Reading a nanobody interface with a RelE/StbE family toxin

A helix lysine stands out in this site, offering both a charged tip for hydrogen bonds and a long hydrocarbon stem to lean against. It belongs to the target, an addiction module toxin of the RelE/StbE family from Cytophagales, and lies near a strand and a patch of leucine and isoleucine side chains. All structures here are computed, and every effect on binding is inferred from those models rather than measured.

Target sequence: MNLYKITITRSASKELKKLPRKVNNQLIPLIKGLAIDPRPASSSKLRGNNQYWRIRSGNYRIIYSIDDHVQIIDIIKIGHRKDVYRD

Starting nanobody: QVQLVESGGGLVQTGGSLRLSCAASGRTFSLYLMGWFRQAPGKEREFVSSISTSGGSTFYANSVKGRFTISRDNAKNTVYLQMNSLKAEDTAVYYCAASVIEGDFGGDADFYMYWGQGTQVTVSS

Backbone model:
């Protein structure tokens, strides 16, 4: 019943546009699912940053934040697990 | 969580006008980015236009810019497509769609969560 609005950062948007179609077909449904369930079983909170969450899909990760007060999810980064934590 | 029903399609002559409506049922219409897509026989579904949740931002496919206008009335849970200067190539089934995802993806059908059943627009010469 609680529906979250989803925003995507410019960095994450650029990464989605570069990824192979097969990878996007895995990731887009996961992003959509966050609107209904912001903390799915496949998600976990990132250590060292209490504001960020992660979903895994194969070798790829989606990093996002949840604001329950305004019901907004912001997709921060998308990338391969070896690269997504850099910065 | 939303049902979408299109109406206003029909037969019209080249150069004519039609206004399509998309009535949304269910809750939270104001949370949705709304889009119009179309599909002609034998062709893939293509983007026509989209409108932000507030109506403040609109986007159009190049083929319809200057001829089509998207608008919404959040009090009536309805999105509209005013189609002017219609051409034979505008003949298609027109679909309304909704998404909770804001950003650069309003033209990509894969990012829309809810779809209407479509309304036929036929432009005769």
């Amino acid at each position: 019943m609680n529906l979250y609005k989803i925003t995507i950062t410019r960095s994450a948007s650029k990464e989605l546009k570069k990824l192979p179609r097969k990878v996007n077909n895995q990731l887009i449904p996961l992003i959509k699912g966050l609107a209904i369930d912001p903390r799915p079983a496949s998600s976990s909170k990132l250590r060292g940053n209490n504001q960020y969450w992660r979903i895994r899909s194969g070798n790829y990760r989606i990093i996002y934040s949840i604001d329950d007060h305004v019901q907004i999810i912001d997709i921060i980064k998308i990338g391969h697990r070896k690269d997504v934590y850099r910065d | 969580q939303v049902q979408l029903v299109e109406s206003g399609g029909g037969l019209v002559q080249t150069g004519g006008s039609l206004r399509l409506s998309c009535a949304a049922s269910g809750r939270t219409f104001s949370l949705y980015l709304m889009g119009w897509f179309r599909q002609a026989p034998g062709k893939e579904r293509e983007f026509v236009s989209s409108i932000s949740t507030s109506g403040g931002s609109t986007f159009y496919a190049n083929s319809v810019k200057g001829r089509f206008t998207i608008s919404r009335d959040n009090a009536k849970n309805t999105v509209y497509l005013q189609m002017n200067s219609l051409k034979a190539e505008d003949t298609a089934v027109y679909y309304c769609a909704a998404s909770v995802i804001e950003g650069d993806f309003g033209g990509d059908a894969d990012f829309y969560m809810y779809w209407g059943q479509g309304t036929q627009v036929t432009v005769s010469s």

Numbering runs sequentially along each chain, without an antibody scheme. The lysine is the target's K32, and the nanobody approaches the site mainly through CDR3. Every edit is to the binder, and each round builds on the reference, the best design so far.

Do T28->I in CDR1, with E102->W and F111->D in CDR3, make this a weaker binder?

Result: Yes, much weaker by prediction, with no reliable pose. In the reference, T28 makes no lasting contact, E102 bonds backbone to backbone with target I6, and F111 rests on target L16 and I28. Putting a charge against that oily patch is a plausible cause, though the edits cannot be separated.

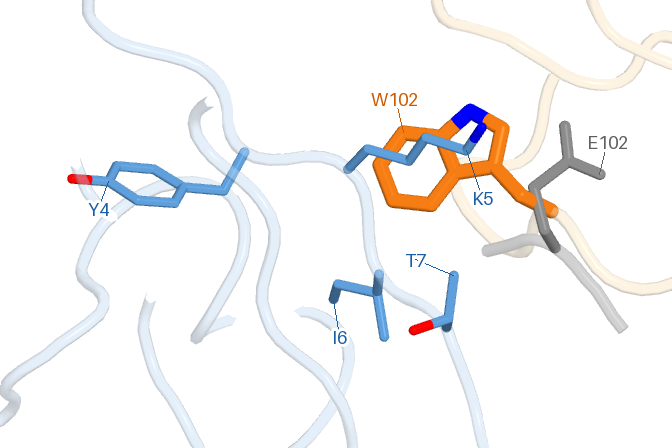
E102->W, overlaid on the reference pose near target K5, I6 and T7, with the old side chain gray, the new one orange and target residues blue. Throughout, dashed lines are the polar contacts of just the one model drawn; only those that persist from model to model count as bonds in the text.

Do V100->S and I101->F, both in CDR3, do anything to binding at all?

Result: Yes, they greatly weaken predicted binding, and the pose becomes uncertain. In the reference, V100 touches target L3, while I101 lies against target I6 and I8. Serine gives up nonpolar surface, and phenylalanine may be too bulky.

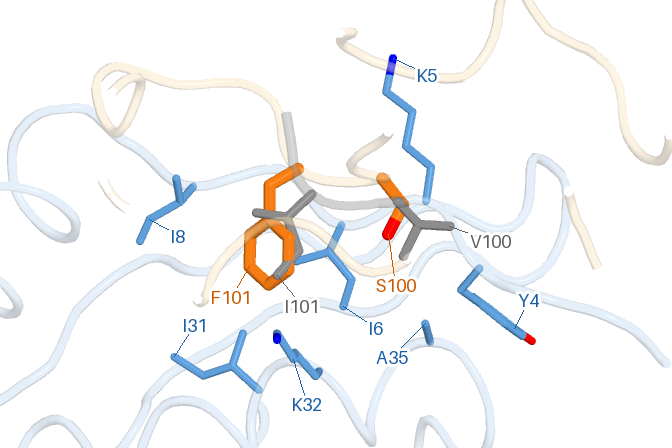
V100->S and I101->F near target I6, I8, I31 and K32.

If you try V100->L and F105->V in CDR3, what outcome would you anticipate?

Result: A predicted improvement, and both edits enter the reference. The longer L100 keeps target L3 and reaches A35. V105 retains only target I8, giving up the ring's contacts with S13, L16 and K17, and binder Y32 leaves target L3. However, binder E102 gains a backbone hydrogen bond with target I8, and D104 gains one to target K17, suggesting a better seated loop.

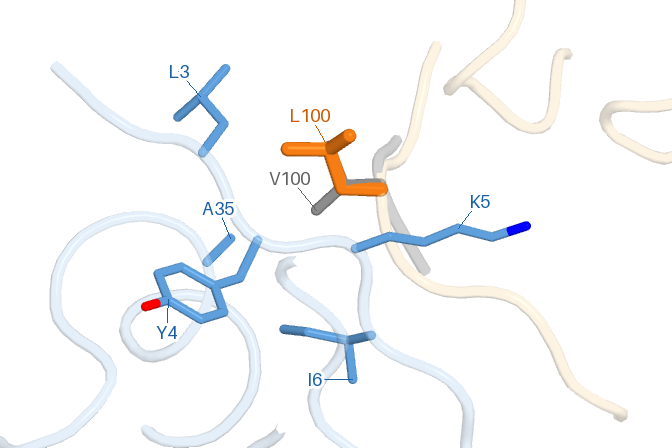
V100->L beside target L3, I6 and A35.

Rate I101->Y with F111->Y: helps, hurts, or neutral?

Result: Hurts badly in the model, which finds no trustworthy pose. Reference I101 nestles among target I6, I8 and K32, and F111 covers target L16 and I28. These largely nonpolar surroundings may accommodate neither extra bulk nor hydroxyl groups.

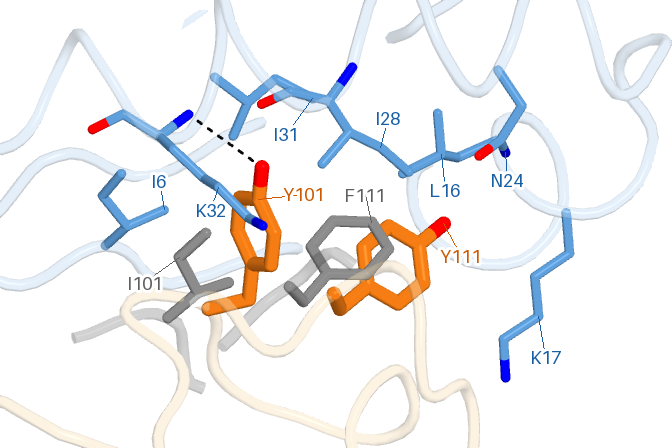
I101->Y and F111->Y among target I6, L16, I28 and K32.

If we swap in L31->E in CDR1 and D108->N in CDR3, does the binder hold on any differently?

Result: Yes, it is predicted to lose much of its hold. Position 31 has no persistent contact either way, and 108 still only grazes target I28. Binder E102 and V105 lose their packing against target K5 and I8, respectively, but the edited residues' own contacts do not explain the decline.

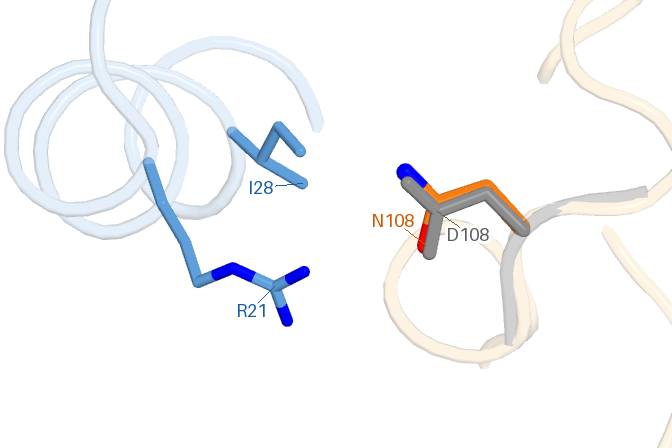
D108->N near target R21 and I28.

How does the variant with L100->V, E102->R and V105->F bind compared with the reference?

Result: More weakly, by prediction. V100 loses target A35, while F105 recovers its broad helix contacts. R102 keeps the backbone bond with target I6 but loses the one with I8, along with the salt bridge to K5. A positive side chain probably suits that lysine poorly, although two reversions accompany it.

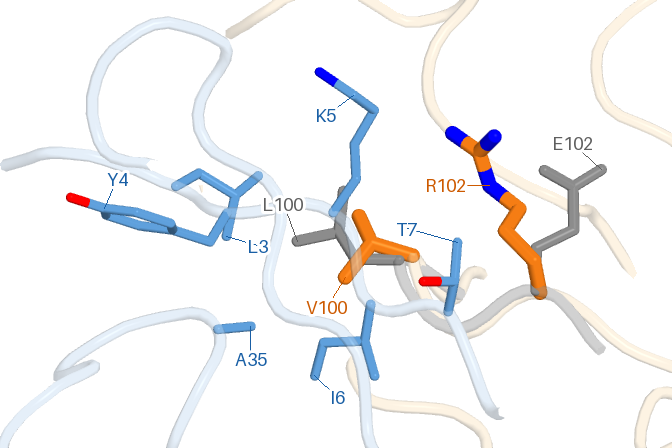
L100->V and E102->R beside target L3, K5, T7 and A35.

Do L31->F and the CDR3 edit D104->A make this a weaker binder?

Result: Yes, the model makes it far weaker. F31 gains contact with target K5, but A104 loses both the salt bridge and the hydrogen bond to target K17. Binder E102 also loses its backbone bond with target I8. The aspartate may help anchor this stretch of the loop.

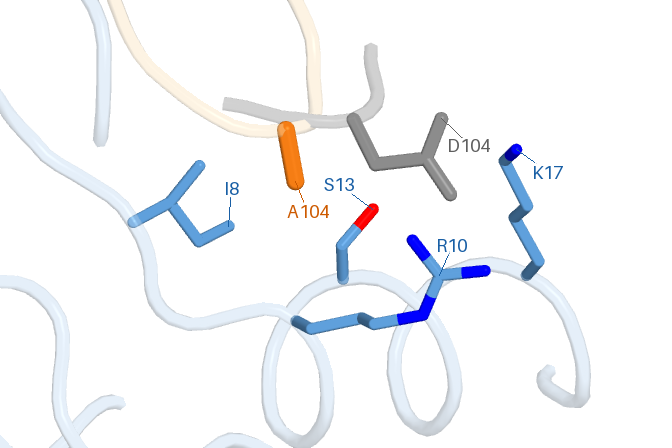
D104->A near target I8, S13 and K17.

Do L31->F, F111->W and the CDR3 edit Y112->F do anything to binding?

Result: Yes, they sharply weaken it in the prediction. F31 reaches target L3, W111 adds target I8 and I31, and F112 keeps its backbone bond to target K32. Meanwhile, binder E102 loses its salt bridge to target K5, and D104 trades its hydrogen bond to target K17 for one to S13. The larger tryptophan may displace the loop.

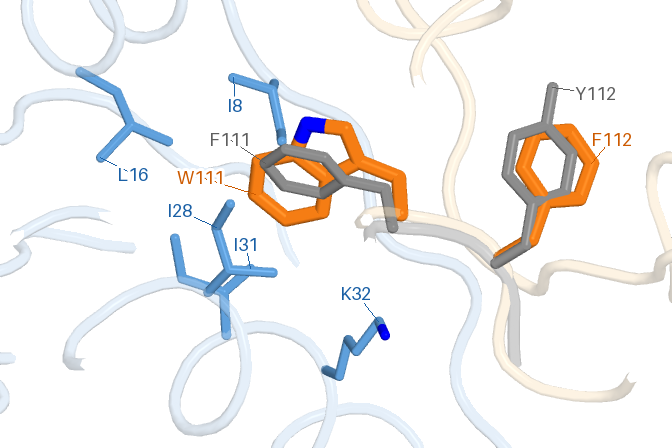
F111->W and Y112->F near target I8, L16, I28, I31 and K32.

What would you anticipate from L100->Y, G103->D and D110->W, all in CDR3?

Result: A large predicted decline. Y100 keeps target A35 but loses L3, and position 103 still just brushes target I8. W110 spreads across target L16, K17, N24 and I28, forfeiting the aspartate's salt bridge to R21. Binder D104 switches from target K17 to R10 as D108 takes K17, a rearrangement the new packing apparently cannot repay.

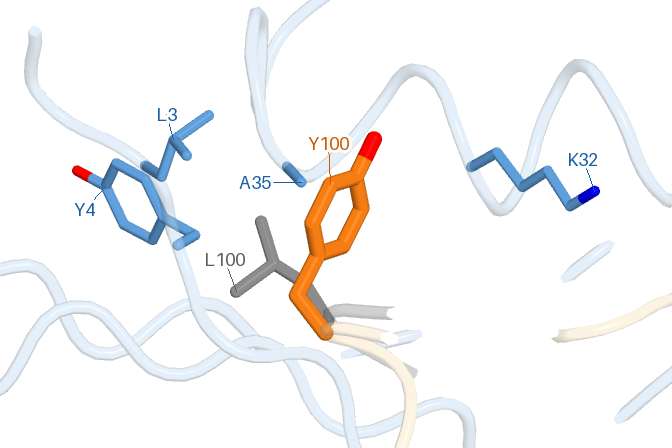
L100->Y near target L3 and A35.

Rate T53->S and G55->D in CDR2, together with D108->N: helps, hurts, or neutral?

Result: Helps, by prediction, and all three are carried forward. S53 hydrogen bonds to target K5, which T53 hardly reached, and binder F111 gains target I31. Position 55 remains without a stable contact, and 108 only skims target I28. D108->N also appeared in a losing round, so its contribution is unclear.

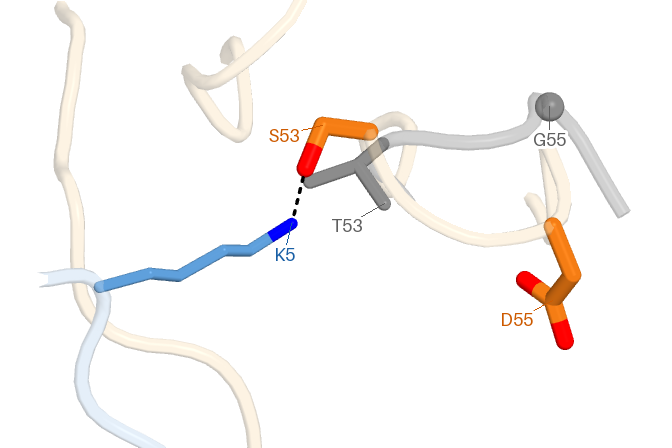
T53->S and G55->D with target K5.

With I101->M and F111->L swapped in, does the binder hold on any differently?

Result: Yes, its predicted hold is far poorer. M101 keeps target I6 and I8 and trades K32 for I31. L111 retains only target I28, whereas phenylalanine also covered I8, L16 and I31. Hydrophobicity alone seems insufficient here, and binder E102 loses its salt bridge too.

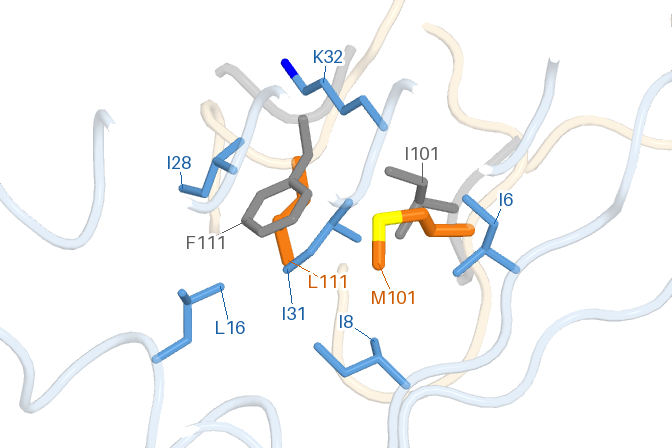
I101->M and F111->L among target I6, I8, L16, I28 and I31.

How does the variant with I101->P, N108->Y and Y112->D bind compared with the reference?

Result: Far more weakly in the model, with no dependable pose. Reference N108 is peripheral, and Y112 bonds to target K32 through its backbone. Proline would remove the isoleucine's packing and could distort the segment paired with the target's strand, but no edit is isolated.

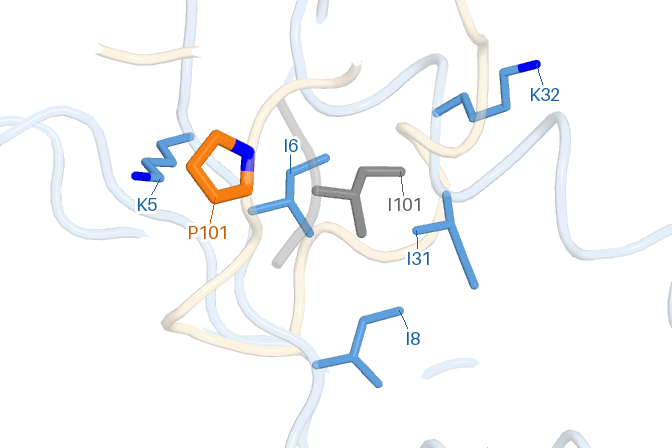
I101->P, overlaid on the reference pose near target I6, I8 and K32.

Do S53->T and D110->Y make this a weaker binder?

Result: Yes, predicted binding is much weaker. T53 preserves the hydrogen bond to target K5. Y110 keeps the contacts with target I28 and K32 and adds N25. These contacts do not explain the drop, though losing an acid beside a lysine-rich surface might contribute.

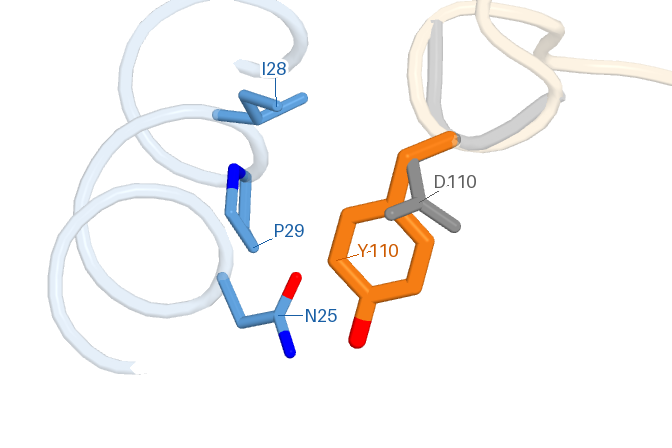
D110->Y beside target N25, I28 and P29.

Do L33->A in CDR1 and M113->F in CDR3 do anything to binding?

Result: Yes, they are predicted to weaken it. F113 adds target A35 to the methionine's contact with K32, but binder E102 loses its salt bridge, V105 leaves target I8, and F111 leaves target I31. Position 33 makes no sustained target contact, so L33 may support the loop from within.

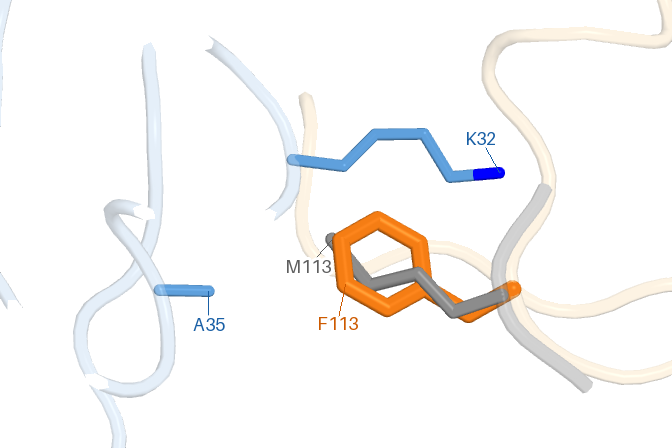
M113->F beside target K32 and A35.

If you try G106->A and M113->Y in CDR3, what would you anticipate?

Result: A predicted improvement, and both edits are kept. Y113 lies against target K32 and A35 and hydrogen bonds to the K32 backbone, which neither methionine nor phenylalanine does. Binder L31 also gains target K5. A106 stays off the target but may stiffen the loop, so the credit cannot be divided.

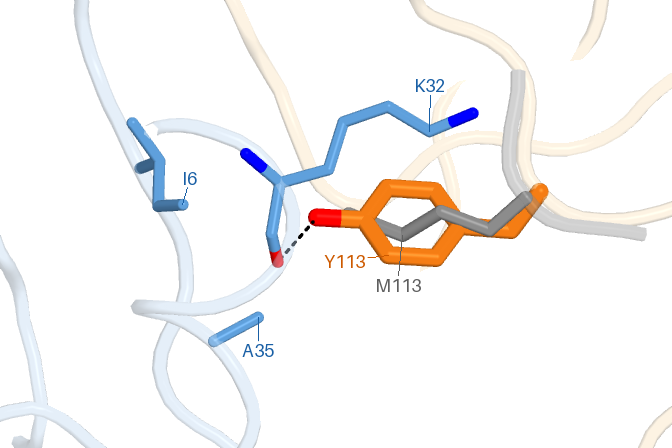
M113->Y near target I6, K32 and A35.

Rate E102->F with Y113->W: helps, hurts, or neutral?

Result: Hurts, according to the model. F102 keeps the backbone pairing but exchanges the salt bridge to target K5 for packing. W113 adds target I6 while losing the hydrogen bond to K32, and binder S53 loses its bond to target K5. The extra nonpolar contact apparently does not replace these polar links.

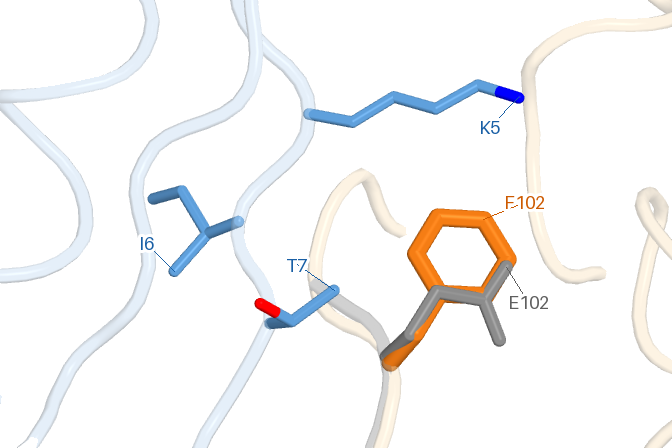
E102->F beside target K5, I6 and T7.

The best design carries T53->S, G55->D, V100->L, F105->V, G106->A, D108->N and M113->Y. It has a confidently modelled interface and is predicted to bind far better than the start.

Final nanobody: QVQLVESGGGLVQTGGSLRLSCAASGRTFSLYLMGWFRQAPGKEREFVSSISSSDGSTFYANSVKGRFTISRDNAKNTVYLQMNSLKAEDTAVYYCAASLIEGDVAGNADFYYYWGQGTQVTVSS

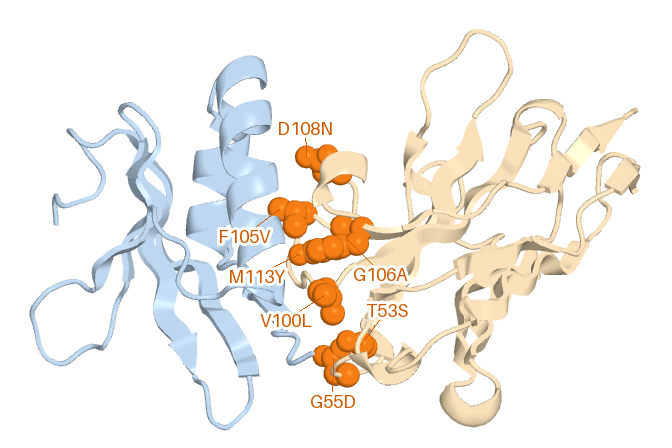
The whole final complex, with the target pale blue, the binder pale orange and side chains that differ from the start as orange spheres.

The predictions favor a CDR3 that pairs its backbone with target I6 and I8 through binder positions 100 and 102. Nonpolar packing comes from leucine at 100, isoleucine at 101, a compact valine at 105 and phenylalanine at 111, which spans target I8, L16, I28 and I31. The target's lysines favor polar partners: E102 and S53 for K5, D104 for K17, and the backbones of D110 and Y112 for K32, with Y113 adding both a ring and a hydrogen bond.

Because edits always come in groups, these preferences remain inferences. The models argue against replacing binder I101 or F111, removing the acids at 102, 104 or 110, and adding bulky rings that gain contact at the expense of salt bridges or hydrogen bonds.